Successive replacements in a minibinder against a Burkholderia phosphatase

The target was a low molecular weight protein-tyrosine-phosphatase from an unclassified Burkholderia: MNSILVLCEGNVCRSPMAGAILQDKLPQIVVHTAGIRPMIGQPADPVAVGLMAERNLDISLHRAKLLNREKVVAAAVIFVMERWQEQVVLNSFPLARGKVFCLGRDQSSDIPDPYKLGLDAFVKSLSLIDAGVDKWLGPLTHLFKRAQ

The starting design was a helical minibinder of 88 residues: MDKEVKEKIRKFLSALLEFMEEYKDADKETLEDYYRMIVNLFFAGDEEAMAFFRELLKELEEIDFEELQKDIKKFVDYIFELYKKYKQ

Modelled complex:
């Protein structure tokens, strides 16, 4: 119950970037990523790798993983990129109820899938990821300190 | 049994007060998300308590946090009685 789980559909674009940024900003908390319909075993998208490398964050060893019950149980907080993903997770894993949050909810928008849409799409999604992480950072720090 | 549940409610309300004080400028949707996270932290694994405290969230805007801060024990006793009725 001491981890954050970050989900997207493929686990190659959005969640590897969001997971790396969260892990960097919250070194005391274990951050995992997975996909709802992942390209299992595939590395992060080269554009995502490049964007993270520009921030000195290395996701080159990332491999896409399938969401499973064990990851859901272990997570104290589960972030999704889009509101429809929340429903899919809850349908497959009812035990996730109460733990699932949209990373970008405060922005009043989903974080769009940039897959195969080019650098501008990745930069837009990354900007929304940054905004979401910034909004959640204080609360996450506070909550995990109390859990200790 | 009553003592343990009341203590959990007290810890929950104390955490809620601290959170509201620190994040009072956040928008409504954000505050609702934070409340759901606090409920999960305190009551995970107890589906009945989770359901009850999620419903209590709907009354969040009607909670007088200044009164809660002044007399947390009164609110603990009140919420405990509501929780007992909910479980029946």
């Amino acid at each position: 119950m001491n981890s954050i789980l970050v989900l997207c559909e493929g686990n190659v674009c959005r969640s590897p970037m969001a997971g790396a940024i969260l892990q960097d900003k919250l070194p005391q908390i274990v951050v995992h990523t997975a996909g709802i319909r992942p390209m299992i075993g595939q590395p992060a998208d080269p554009v995502a790798v490049g964007l993270m490398a520009e921030r000195n964050l290395d996701i080159s060893l990332h491999r896409a993983k399938l969401l499973n019950r064990e990851k859901v149980v272990a997570a104290a907080v589960i972030f999704v990129m889009e509101r429809w993903q929340e429903q899919v997770v809850l349908n497959s894993f009812p035990l996730a109820r109460g733990k699932v949050f949209c990373l970008g909810r405060d922005q009043s928008s989903d974080i769009p899938d940039p897959y195969k849409l080019g650098l501008d799409a990745f930069v837009k999604s990354l900007s929304l990821i940054d905004a979401g992480v910034d909004k959640w950072l204080g609360p996450l720090t506070h909550l995990f300190k109390r859990a200790q | 049994m009553d003592k343990e549940v009341k203590e959990k409610i007290r810890k929950f309300l104390s955490a809620l007060l601290e959170f509201m004080e620190e994040y009072k400028d956040a928008d409504k949707e954000t505050l609702e998300d934070y409340y759901r996270m606090i409920v999960n932290l305190f009551f995970a694994g107890d589906e009945e308590a989770m359901a009850f405290f999620r419903e209590l969230l709907k009354e969040l805007e009607e909670i007088d946090f200044e009164e809660l801060q002044k007399d947390i024990k009164k609110f603990v006793d009140y919420i405990f009685e509501l929780y007992k009725k909910y479980k029946q």

The site comprised a helical stretch of the target from Lys135 to Ala147, strand residues including Val77 and Phe101, and a loop from Arg97 to Lys99. It offered a hydrophobic patch bordered by basic side chains, which the binder met mainly with its first two helices. All structures and effects reported here were computed by modelling, and none was measured. Each trial was made on, and compared with, the best design so far, called the incumbent.

The first trial put asparagine in place of Phe19 and tryptophan in place of Arg54. Predicted affinity fell, and no reliable pose emerged. Phe19 had rested on the target's Pro139, while Arg54 had hydrogen-bonded to the backbone of the target's Arg97. A small amide is a poor substitute for a ring against proline, though either replacement could have been responsible.

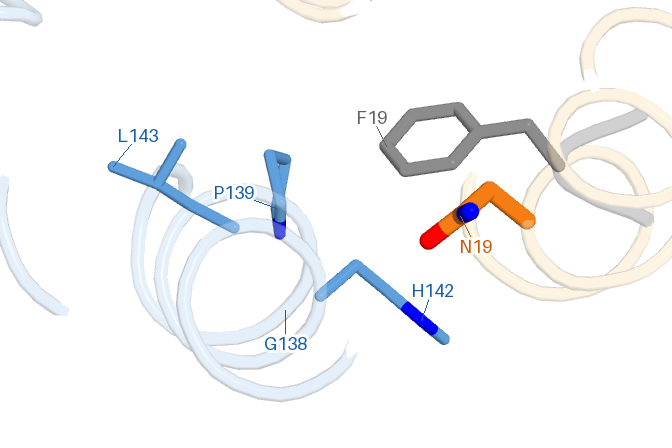
Asparagine in place of Phe19 near the target's Pro139, His142 and Leu143, with the old side chain gray, the new one orange and target residues blue. Throughout, dashed lines are the polar contacts of just the one model drawn; the text counts only contacts that most of the models share.

Glutamine in place of Glu47 left predicted affinity essentially unchanged. The glutamate had grazed the target's Leu95, and the glutamine grazed its Arg97, so the charge seemed to matter little. The starting design remained the incumbent.

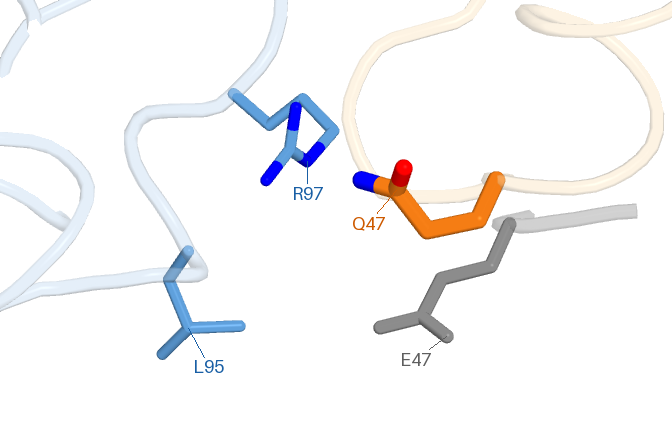
Glutamine in place of Glu47, with the target's Leu95 and Arg97.

With asparagine in place of Tyr23 and methionine in place of Tyr34, the modelled interaction grew weaker and the pose became uncertain. Both tyrosines had lain against the target's Pro139, and Tyr34 had also touched its Trp136 and hydrogen-bonded to its Lys135 backbone. Methionine lacks both ring and hydroxyl, and the paired loss of aromatic cover probably hurt.

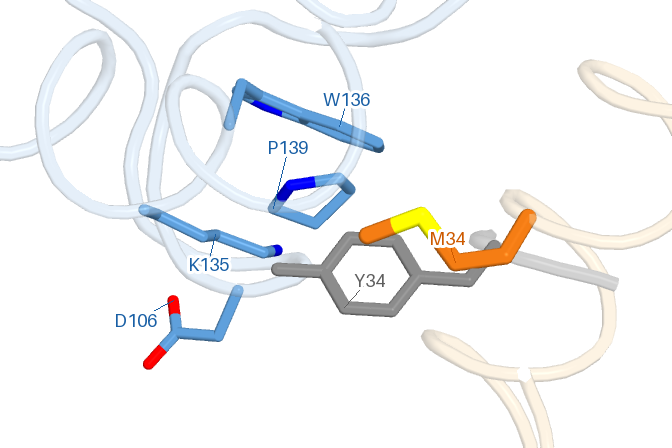
Methionine in place of Tyr34, with the target's Lys135, Trp136 and Pro139.

A design with phenylalanine in place of Leu41 and tyrosine in place of Phe42 was predicted to bind more tightly and became the incumbent. Leu41 had packed against the target's Leu143, whereas the larger ring also reached Ala147. The new hydroxyl at position 42 turned a glancing contact with the target's Arg146 into a hydrogen bond. Either or both could have supplied the gain.

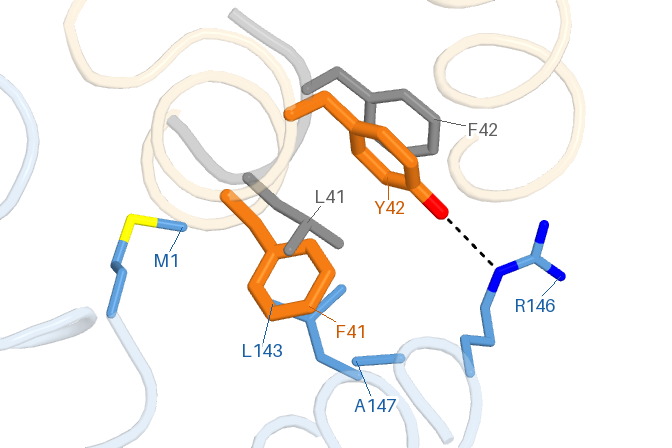
Phenylalanine in place of Leu41 and tyrosine in place of Phe42, with the target's Leu143, Arg146 and Ala147.

The next trial combined valine in place of Asp33, methionine in place of Arg36 and threonine in place of Tyr42. Predicted affinity was lower. Valine gave up a salt bridge to the target's Lys135, and the short threonine lost the bond to its Arg146, while methionine retained contact with its Phe101. The two lost polar links were the likelier causes.

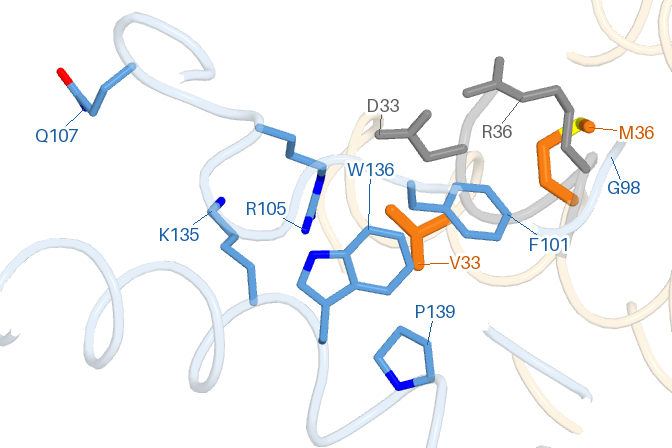
Valine in place of Asp33 and methionine in place of Arg36, with the target's Phe101, Arg105, Lys135 and Trp136.

Glycine in place of Asn40, aspartate in place of Ala51 and alanine in place of Arg54 together strengthened the modelled interaction, and all were carried forward. Glycine surrendered a hydrogen bond to the backbone of the target's Ala76 and only skimmed its Gly98. Neither Asp51 nor Ala54 made a steady contact. Removing Arg54 may have relieved repulsion from the target's Arg97, and glycine may have eased the fit against the loop.

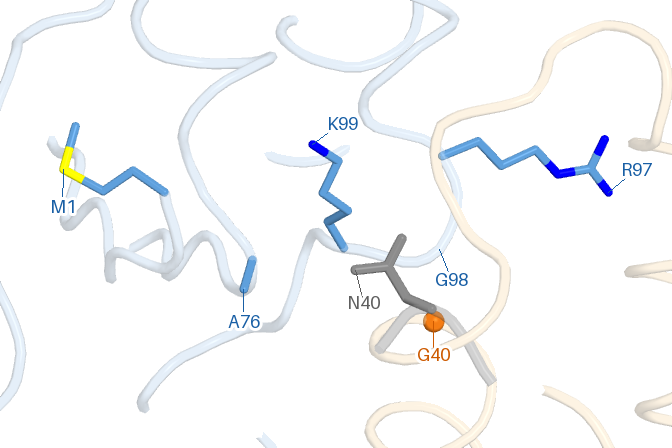
Glycine in place of Asn40, with the target's Ala76, Gly98 and Lys99.

Predicted affinity hardly moved with leucine in place of Arg36 and valine in place of Gly45. Leucine touched the target's Phe101 more lightly than arginine had, and valine lost a faint contact with its Leu95. A salt bridge appeared between the binder's Asp51 and the target's Arg97, but other contacts lapsed. The incumbent stood.

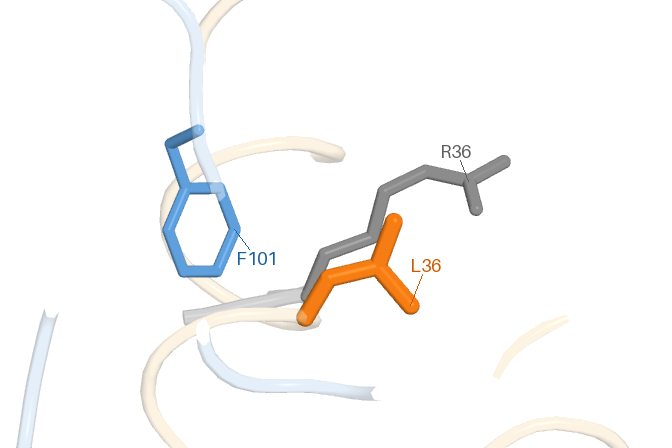
Leucine in place of Arg36, with the target's Phe101.

Tyrosine in place of Phe19 and phenylalanine in place of Tyr23 also left the modelled interaction about as strong, and were not kept. Tyr19 gained a hydrogen bond to the backbone of the target's Pro139 but lost contact with its Leu143. Phe23 still covered that proline and added Gly138. The rings apparently mattered more than the placement of a hydroxyl.

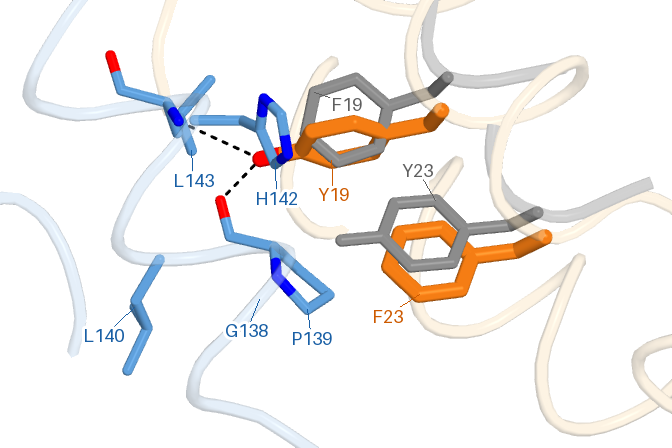
Tyrosine in place of Phe19 and phenylalanine in place of Tyr23, with the target's Gly138, Pro139, His142 and Leu143.

With proline in place of Glu47, predicted affinity rose, giving a new incumbent. Glutamate had by now been resting on the target's Leu95, whereas proline merely brushed its Arg97, with which the binder's Asp51 formed a salt bridge. That bridge had appeared before without benefit, so the contacts did not fully explain the gain. Since glutamine had been neutral, proline's rigidity may have helped to set the third helix.

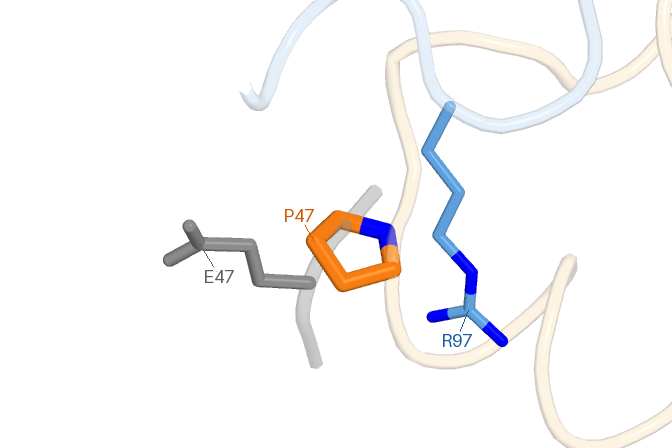
Proline in place of Glu47 near the target's Arg97, with the old binder laid onto the new pose.

Phenylalanine in place of Tyr23, aspartate in place of Thr30 and leucine in place of Gly40 lowered predicted affinity. Phe23 stayed on the target's Pro139, and Asp30 gained salt bridges to its Arg105 and Lys135. Leu40 pressed against the target's Gly98, Lys99 and Phe101, but the binder's Phe41 lost the target's Ala76 and Ala147. The added bulk may have displaced this neighbouring ring.

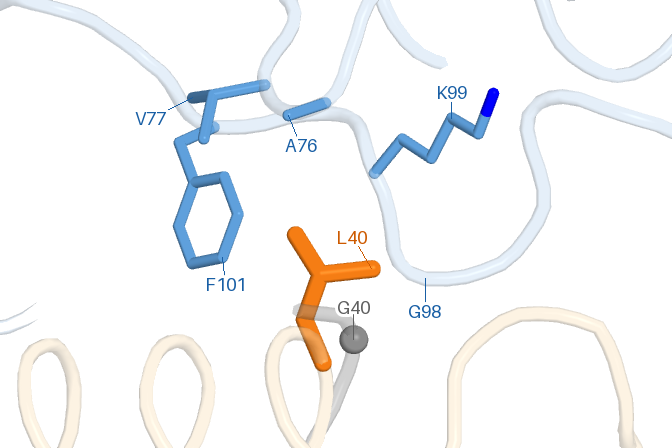
Leucine in place of Gly40, with the target's Ala76, Gly98, Lys99 and Phe101.

When methionine in place of Arg36 accompanied leucine in place of Gly40, the modelled interaction became far weaker. Position 36 remained marginal, while Leu40 lay against the target's Lys99 and Phe101. The binder's Phe41 again lost both target alanines, which supported the idea of crowding at position 40, although leucine was never tested alone.

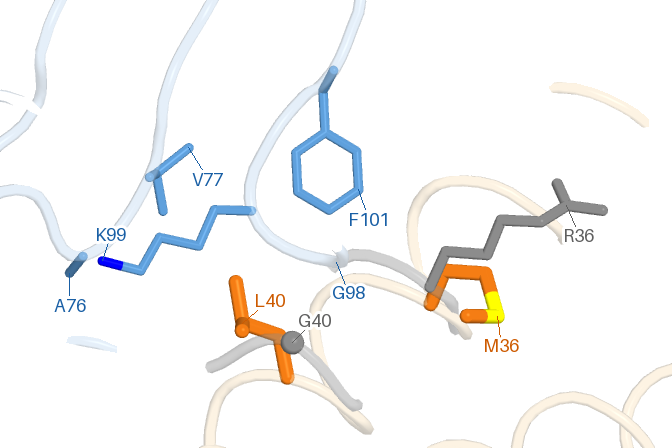
Leucine in place of Gly40 and methionine in place of Arg36, with the target's Ala76, Lys99 and Phe101.

Predicted affinity fell sharply with aspartate in place of both Glu29 and Phe41. The shorter acid at position 29 scarcely reached the target's Gln107, which glutamate had packed against. Phe41 had contacted the target's Ala76, Leu143, Phe144 and Ala147, and aspartate kept only Leu143. A charge in this hydrophobic recess was probably the greater cost.

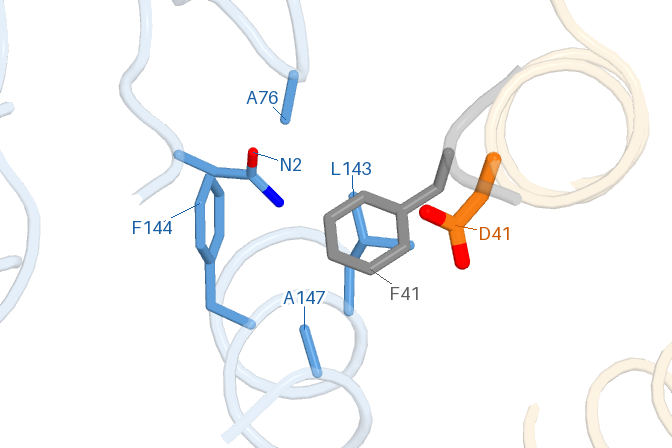
Aspartate in place of Phe41, with the target's Ala76, Leu143, Phe144 and Ala147.

The variant with tyrosine in place of Glu29 and valine in place of Arg36 was predicted to bind more weakly. Tyrosine lost the target's Gln107, although valine packed against its Phe101. The binder's Asp33 and Tyr34 no longer packed against the target's Lys135, nor its Ile38 against Leu143, suggesting a less well seated second helix.

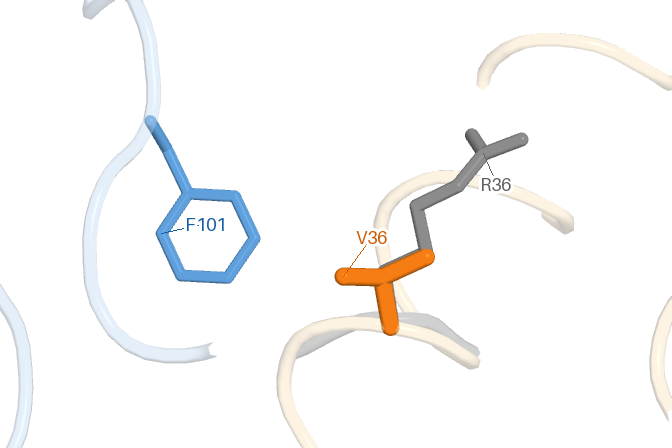
Valine in place of Arg36, with the target's Phe101.

Valine in place of Tyr34, methionine in place of Phe41 and tyrosine in place of Asp51 gave much lower predicted affinity, without a trustworthy pose. Together they removed the ring on the target's Trp136 and Pro139, the ring beside its Phe144, and the acid paired with its Arg97. Their separate costs could not be resolved.

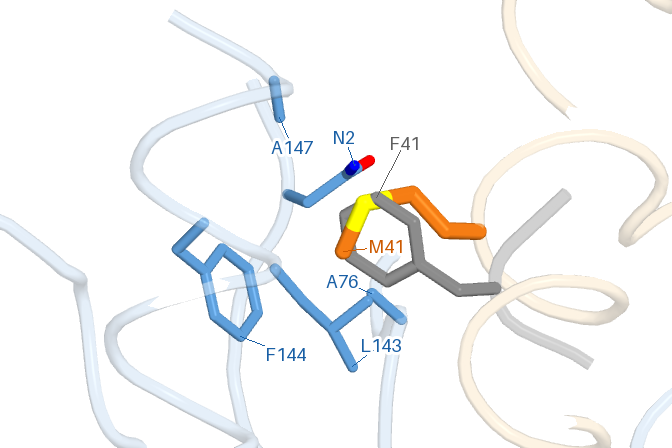
Methionine in place of Phe41, with the target's Ala76, Leu143, Phe144 and Ala147.

Arginine in place of Phe41, with aspartate in place of Lys73, weakened the modelled interaction. The binder's position 73 had no steady target contact in either form. Arginine reached the target's Leu143 and Ala147 but missed Ala76 and Phe144. Its long aliphatic stem presumably imitated the ring only in part, while bringing a charge to a nonpolar surface.

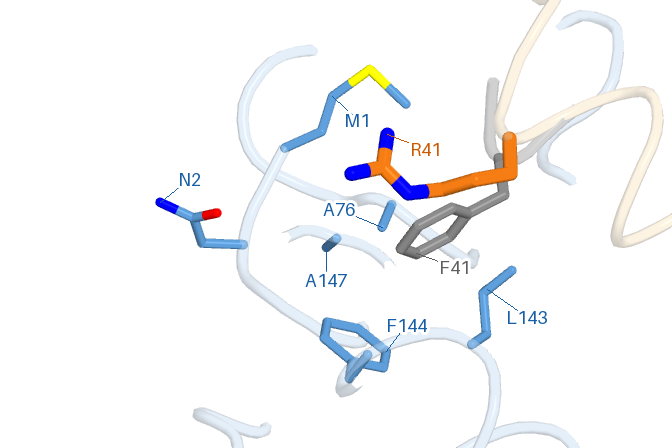
Arginine in place of Phe41, with the target's Ala76, Leu143, Phe144 and Ala147.

With asparagine in place of Lys11 and lysine in place of Arg36, predicted affinity was higher, and both were kept. Lys11 had only grazed the target's Arg146, whereas Asn11 made a backbone hydrogen bond with it. Lys36 stayed peripheral, and the binder's Met37 exchanged the target's Pro139 for Phe79 and Leu140. Lysine had made the same backbone bond in earlier models, so removing a positive charge near Arg146 may have mattered more, though neither replacement was isolated.

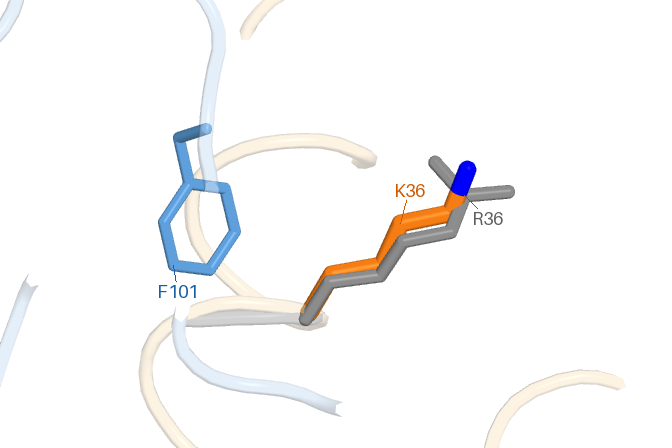
Lysine in place of Arg36, with the target's Phe101.

This design was the best overall, with a confidently modelled interface and a predicted affinity far above that of the start. It had acquired Asn11, Lys36, Gly40, Phe41, Tyr42, Pro47, Asp51 and Ala54, and its sequence was: MDKEVKEKIRNFLSALLEFMEEYKDADKETLEDYYKMIVGFYFAGDPEAMDFFAELLKELEEIDFEELQKDIKKFVDYIFELYKKYKQ

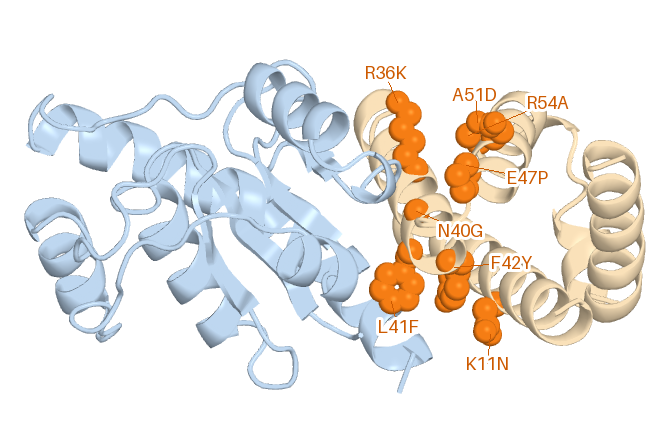
The final complex, with the target pale blue, the binder pale orange and side chains that differ from the start shown as orange spheres.

Against this target, the predictions favoured a hydrophobic centre with aromatic binder residues at positions 19, 23 and 34 around the target's Pro139, and phenylalanine at 41 beside its Leu143 and Phe144. The binder's Met37 and Ile38, never varied, completed that centre. At the rim, the favoured design answered the target's basic residues with acids or hydrogen-bonding groups: Glu18 and Tyr42 for Arg146, Asp33 for Lys135, and Asp51 for Arg97. It also kept Glu29 against the target's Gln107, glycine at 40 and proline at 47, the only gain traced to a single replacement. Mostly on the evidence of combined replacements, the predictions argued against losing the aromatic rings, placing a charge at 41 or bulk at 40, and setting basic side chains opposite the target's arginines.